# Tuning a nanobody against a NifU N-terminal domain protein

The target is a NIF system FeS cluster assembly NifU N-terminal domain-containing protein from Pseudomonadota.

Target sequence: MDYESEVKQRFLSPNRVKSFEEGIAGVVSGESSDRTLNVWVRFQVQVINGLIRTIRFNVYGCPYTVAAVDWAAEWLEGRETGALLDLGMIDRRKELGVPVDRLGKLLLIEDAAAACQKKLERLTTQDGN

Starting nanobody, numbered sequentially along the chain: EVQLVESGGGLVQPGGSLRLSCAASGRTSGIYRMGWFRQAPGQEREFVALIGLRSGRTDYSDSAKGRFTISRDNAKNTVYLQMNSLKPEDTGVYFCAARDLDSINNFYWGQGTQVTVSS

The predicted pose of the binder on its target:
Amino acid sequence: MDYESEVKQRFLSPNRVKSFEEGIAGVVSGESSDRTLNVWVRFQVQVINGLIRTIRFNVYGCPYTVAAVDWAAEWLEGRETGALLDLGMIDRRKELGVPVDRLGKLLLIEDAAAACQKKLERLTTQDGN
Amino acid sequence: EVQLVESGGGLVQPGGSLRLSCAASGRTSGIYRMGWFRQAPGQEREFVALIGLRSGRTDYSDSAKGRFTISRDNAKNTVYLQMNSLKPEDTGVYFCAARDLDSINNFYWGQGTQVTVSS
């Protein structure tokens, strides 16, 4: 087994990769990718009363990137939607204890969360008419 | 589109200070982060500092922490980089960068302003 135990558990955990097929109200999806870094990240965020109630993710990348995405999802859950633009992966890497060593990968995680906020703001604009 | 215009670069002695400014214009309402990267000759562009325009959250590179301060004036769509205790290794072109909700995965970039720290 080539992976550290905690990284392996986060990488292989089926509970963090959930189907988006259920059609739950208040769910938006946002994603980002980079072919050079070989990373793809998607968040699905359920928002109720301005709070992130449930967050799910899909990720393609190395086990350390998967662990960082899993941490980001845990941090976001329960927070106000503004946190989607305030994830701050650069400073939070110390709290992770996970060696994510490229700034670009950290920014891709932030971009996927920002894409969720973009969709939430579009829904508010359409409803506010 | 978004246009970024930097100013405040120049020649300064080691230990000196400079204040860089970056004014954003055009479709600025979607901009949610702005900041600074720098590039020395023959080197890749490196991160210096970022600030969230909605939250005010700041992020610094290890080399900038304690010496540089990023700040914002949202009324002017402008961010600033106060650079203190400058060293010769801070020499380079400083580029303003912005992230925009309508163009996620991309930075908008300014033209850059030269900072030279030399005796």

All structures and binding effects here are model predictions, not experimental findings.

## The helical patch around the target's A114

The first design checked I104R, in CDR3, and it looked like a downgrade in predicted binding. The binder's I104 had rested against the target's D111, A114, A115 and K118. Arginine yielded no reliable pose, perhaps because a long, charged side chain suited two alanines and a lysine poorly.

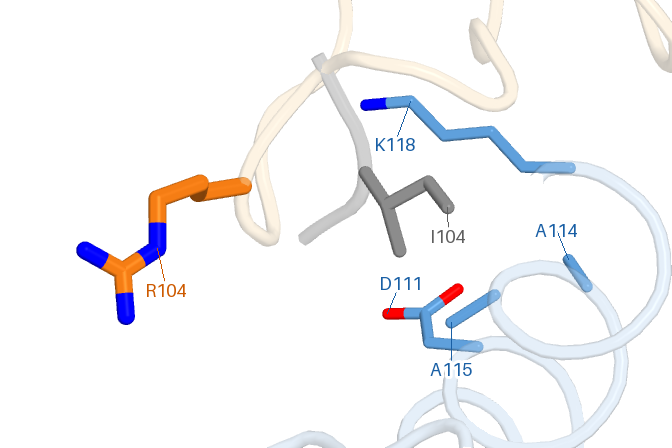
I104R overlaid on the earlier pose near target D111, A114, A115 and K118, with the old side chain gray, the new one orange and target residues blue. Dashes in these pictures mark polar contacts in a single prediction; the description keeps to bonds found in a majority of the models.

For Y32N, in CDR1, the predicted consequence was a loss in binding. The tyrosine had covered the target's L85 and A114, a nonpolar surface that small, polar asparagine probably could not fill. The complex could not be modeled with confidence.

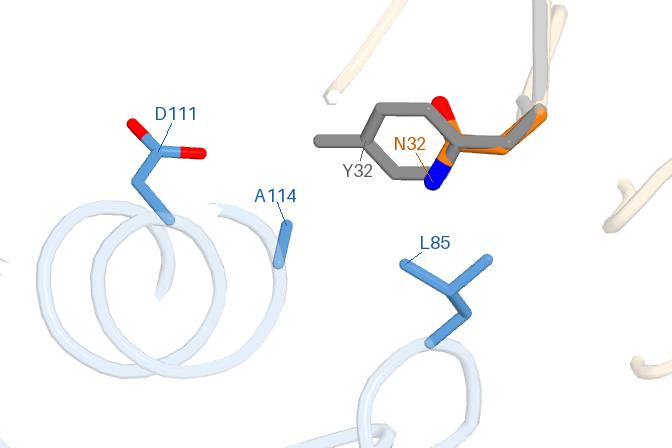
Y32N overlaid on the earlier pose near target L85, D111 and A114.

## CDR2 and CDR1 around the target's L85 and D86

When R57Y, in CDR2, was modeled, the complex was stabilized, and this became the best design so far. Arginine had formed a salt bridge with the target's D91 but sat close to the like-charged R92. Tyrosine kept the contact with D86, reached W75 and hydrogen-bonded to R92, so relief of repulsion may have helped. The pose also shifted: the binder's framework E44 paired with target R93, and its F47 moved from target I90 and L103 to D91.

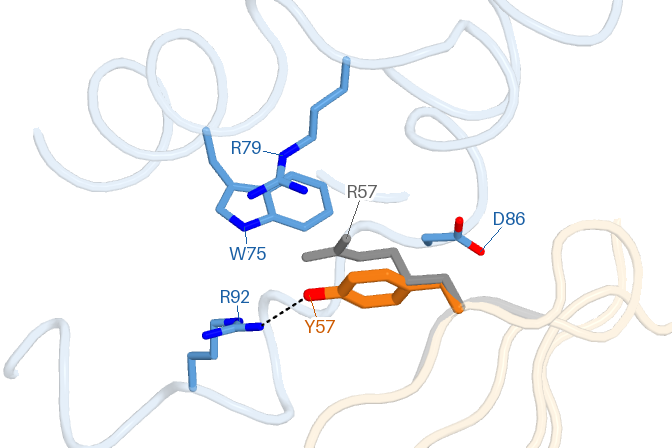
R57Y near target W75, R79, D86 and R92, with the old binder overlaid on the new pose.

The design combining Y32T with F107L, in CDR3, looked like a large step backward in the prediction. The binder's Y32 had touched target L85, and its F107 had lain against target I90 and L107. Both replacements removed a ring from a nonpolar contact, and no dependable pose emerged, though their effects could not be separated.

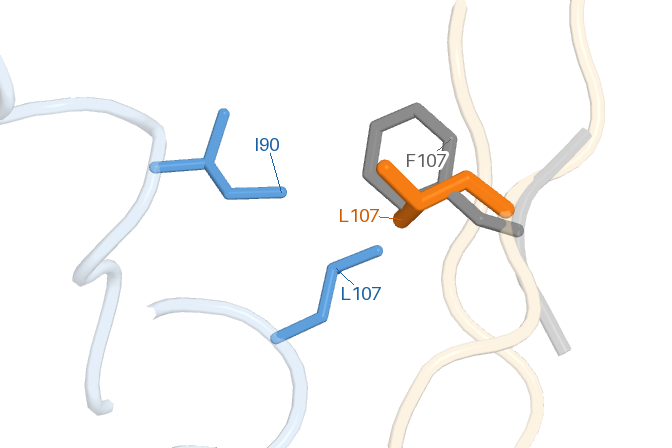
F107L overlaid on the earlier pose near target I90 and L107.

Y32W, on its own, strongly disfavored predicted binding. Tryptophan kept the contact with target L85, added A114 and D111, and hydrogen-bonded to D111, but in a different pose. These richer local contacts did not explain the decline.

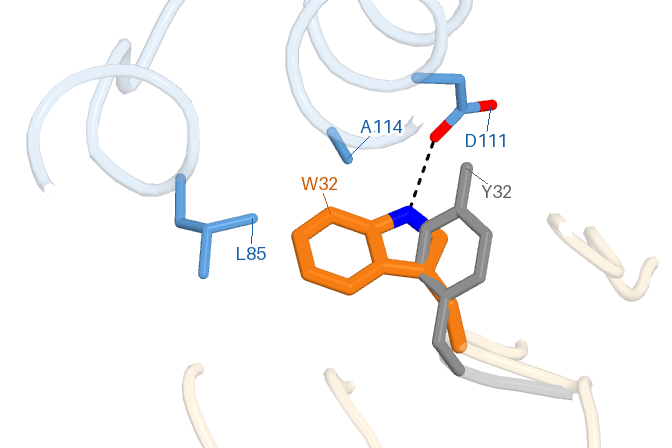
Y32W near target L85, D111 and A114, with the old binder overlaid on the new pose.

Checked together in silico, R33Y in CDR1 and R54Y in CDR2 looked like a major downgrade. The binder's R33 had formed a salt bridge with target E110 and a hydrogen bond to the L87 backbone, while its R54 had touched L85 and paired with E121. Neutral tyrosines could not supply those charge pairs, which may explain why the pose became uncertain.

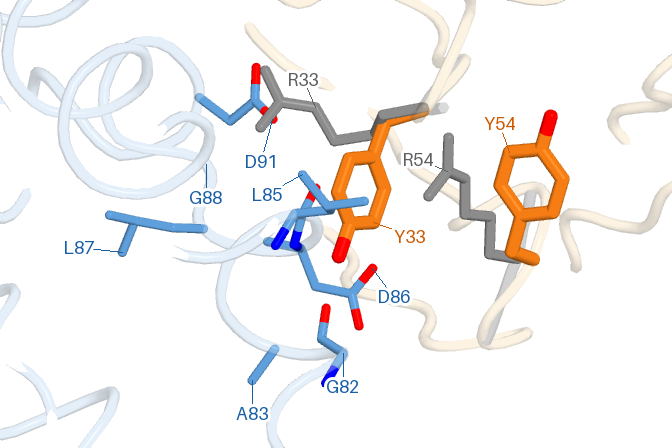
R33Y and R54Y overlaid on the earlier pose near target G82, L85, D86, L87 and D91.

For Y32D with R33S, the computed result was a large loss, with no trustworthy pose. The pair removed both the ring on target L85 and the positive partner of E110. It also brought a negative charge toward an acidic surface, and any of these changes could have hurt.

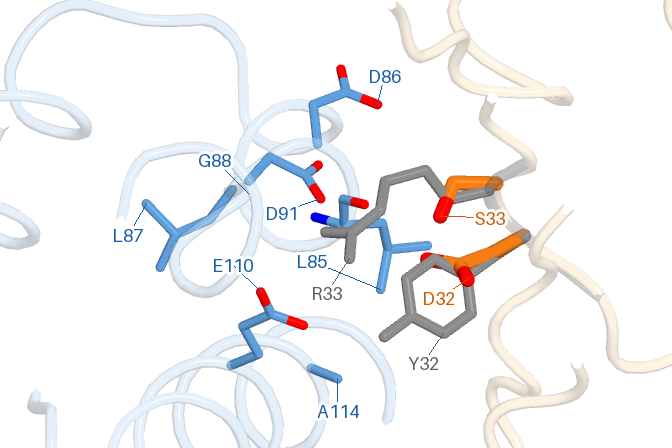
Y32D and R33S overlaid on the earlier pose near target L85, L87, E110 and A114.

When the CDR2 replacements S55R and Y57S were modeled, the complex was destabilized. The binder's R55 lay against target G82 and D86 but lacked the hydrogen bond that serine had made to D86. Its S57 bonded to D86 instead, giving up W75 and R92. The pose shifted and the framework contacts gained with R57Y disappeared, so the loss may have extended beyond either position.

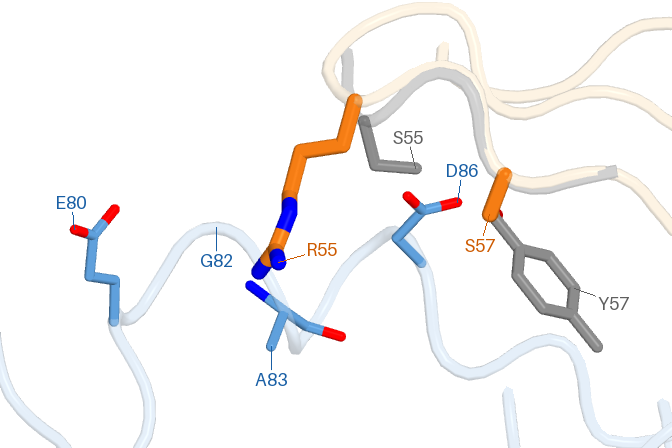
S55R and Y57S near target E80, G82, A83 and D86, with the old binder overlaid on the new pose.

The design pairing Y57E with R99I, in CDR3, looked like a long step backward in the model, and its pose was unresolved. The binder's R99 had touched target L107 and formed salt bridges with E110 and D111, which isoleucine could not do. Glutamate also put a negative charge where tyrosine had met target D86. Either replacement plausibly worked against the acidic surface.

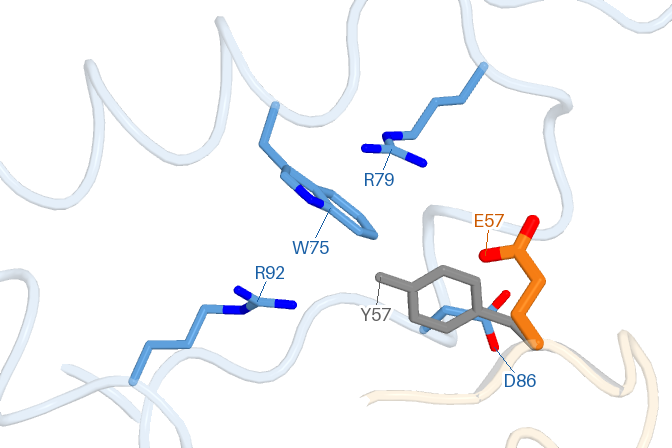
Y57E overlaid on the earlier pose near target W75, R79, D86 and R92.

## CDR1 and CDR3 facing the target's E110 and D111

Y32W together with N105G, in CDR3, favored predicted binding and became the best design so far. Tryptophan covered target L85 and A114, where tyrosine had reached only L85. The binder's N105 had made no lasting contact, and glycine merely grazed target D111. As the pose shifted, the binder's F47 returned to target I90 and L103.

Y32W alone had done badly in the same background, so N105G made the difference in this pairing. Glycine may have supplied room or flexibility that let the larger ring settle, although N105G was never tried alone.

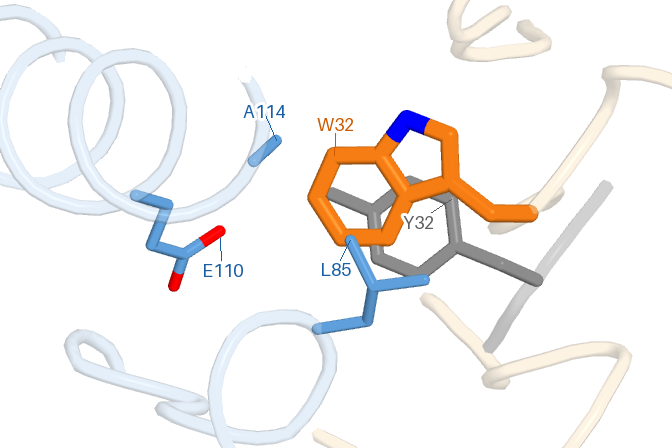
Y32W near target L85, E110 and A114.

Checked in silico, G105K looked like a severe downgrade. Lysine hydrogen-bonded to the backbone of the target's S33 but formed no salt bridge with D111. Elsewhere, some contacts were gained, while the binder's F47 left target L103 and its D59 left G88. The result fitted the idea that position 105 needed to stay small beside a binder carrying W32.

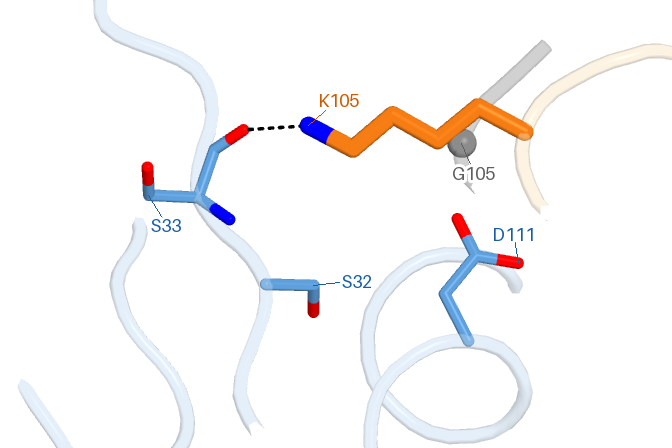
G105K near target S32, S33 and D111.

For R33K with R99K, the prediction was a gain, making this the best design so far. The binder's K33 kept the salt bridge with target E110. Its K99 kept the one with D111 but dropped arginine's bonds to E110 and the L107 backbone. Meanwhile, the binder's W32 reached E110, and its R54 swung from target L85 and E121 to E80 and G82. Slimmer positive side chains may have eased crowding, but neither replacement could be credited alone.

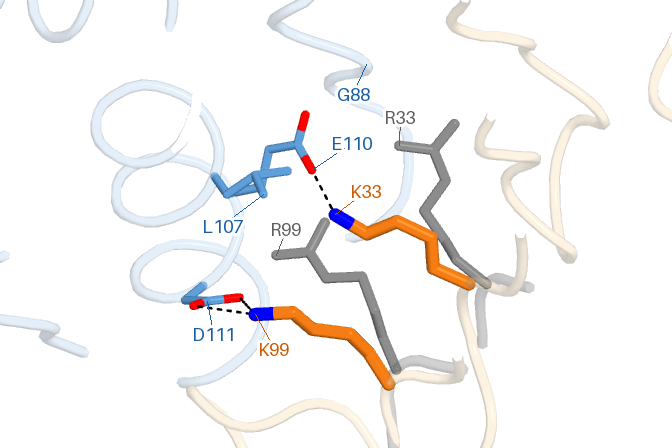
R33K and R99K near target G88, L107, E110 and D111.

When W32Y and Y57R were modeled together, restoring both starting residues, the complex was destabilized. Tyrosine still covered target L85 and A114 but missed E110. Arginine kept the contacts with target D86 and G88 but again sat near R92, and the binder's R54 lost its salt bridge with E80. Reduced coverage and renewed repulsion were both plausible causes.

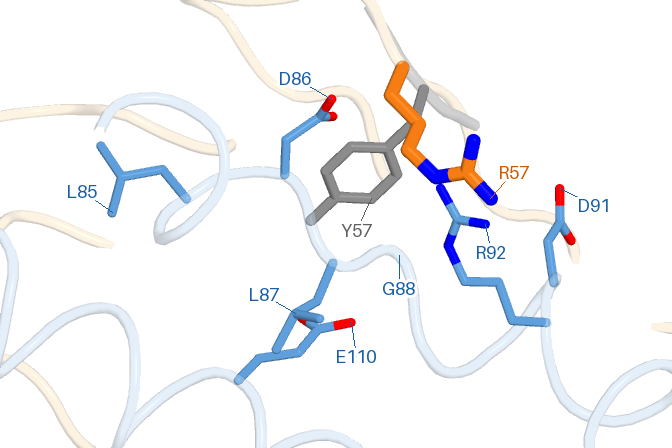
Y57R near target D86, G88, D91 and R92.

The W32R design looked like a big step backward in predicted binding, and no convincing pose was found. Tryptophan had spanned target L85, E110 and A114. Arginine could in principle pair with E110, but it was probably a poor cover for the leucine and alanine.

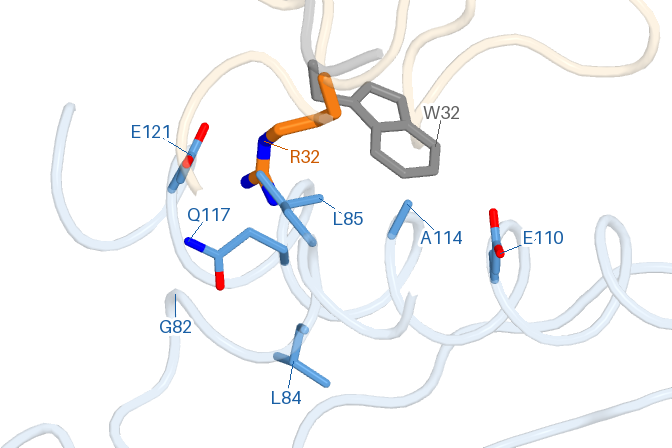
W32R overlaid on the earlier pose near target L85, E110, A114 and E121.

## CDR2 along the target's D86 to D91

D59T, in CDR2, strongly disfavored computed binding. Aspartate had lain against target G88 and I90 and hydrogen-bonded to the D91 backbone, despite the like charge of nearby E110. Threonine removed that repulsion and still bonded to D91, but lost the packing. The binder's R54 also lost its salt bridges with target E80 and D86. The fit of aspartate apparently outweighed its awkward charge.

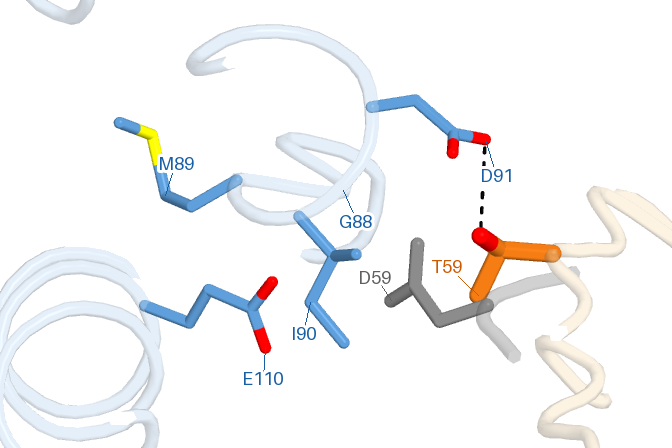
D59T near target G88, I90, D91 and E110.

Checked in silico, W32Y with S55V looked like a downgrade. Tyrosine again missed target E110. Valine touched target E80, G82 and D86 and kept the backbone hydrogen bond to D86, but lacked serine's hydroxyl bond. The binder's R54 also left E80 and D86 for L85 and E121. The share owed to each replacement remained unclear.

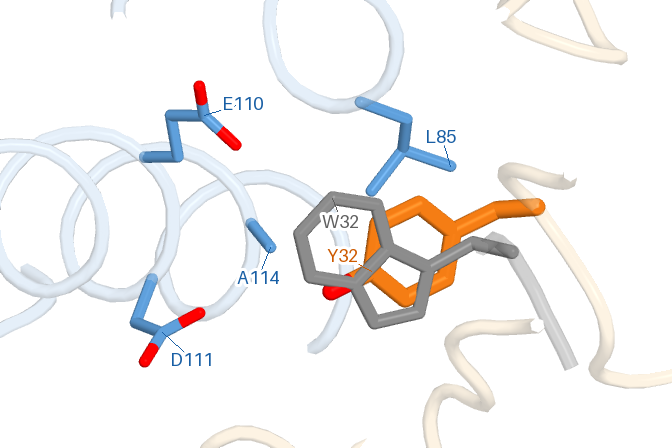
W32Y near target L85, E110, D111 and A114.

## What this target wants from a binder

The best design overall carried Y32W, R33K, R57Y, R99K and N105G. It was predicted to bind far better than the starting nanobody, with a confidently modeled interface.

Final sequence: EVQLVESGGGLVQPGGSLRLSCAASGRTSGIWKMGWFRQAPGQEREFVALIGLRSGYTDYSDSAKGRFTISRDNAKNTVYLQMNSLKPEDTGVYFCAAKDLDSIGNFYWGQGTQVTVSS

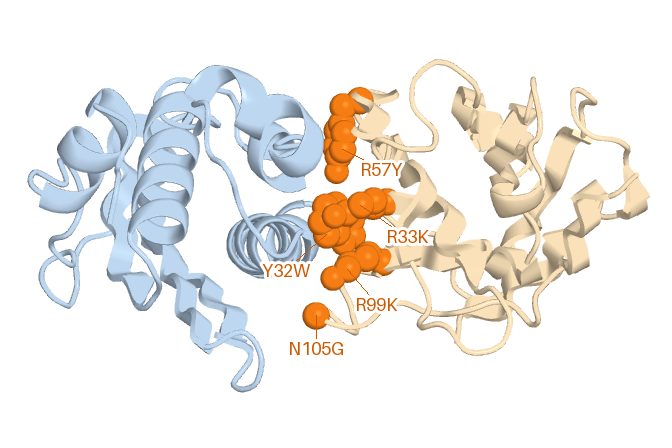
The whole final complex, with the target pale blue, the binder pale orange and the side chains that differ from the start as orange spheres.

The predictions favored nonpolar cover for the target's helical surface. Binder position 32 needed an aromatic ring over target L85 and A114, with tryptophan succeeding only alongside glycine at 105. The binder's I104 covered target A114 and A115, supported by L101 on A114, while its F47 and F107 met target I90, L103 and L107.

They also favored positive partners for the target's acids: lysines at binder positions 33 and 99 for E110 and D111, and arginine at 54 for E80 and D86, although these positions were only changed in pairs. Along the target's D86 to D91, the preferred binder residues were a hydrogen-bonding serine at 55, an uncharged tyrosine at 57 and a close-fitting aspartate at 59.

The predictions argued against small polar or charged residues at binder position 32, arginine at 104 or near the target's R92, lysine at 105, threonine at 59, and combinations that stripped positive charge from 33, 54 or 99.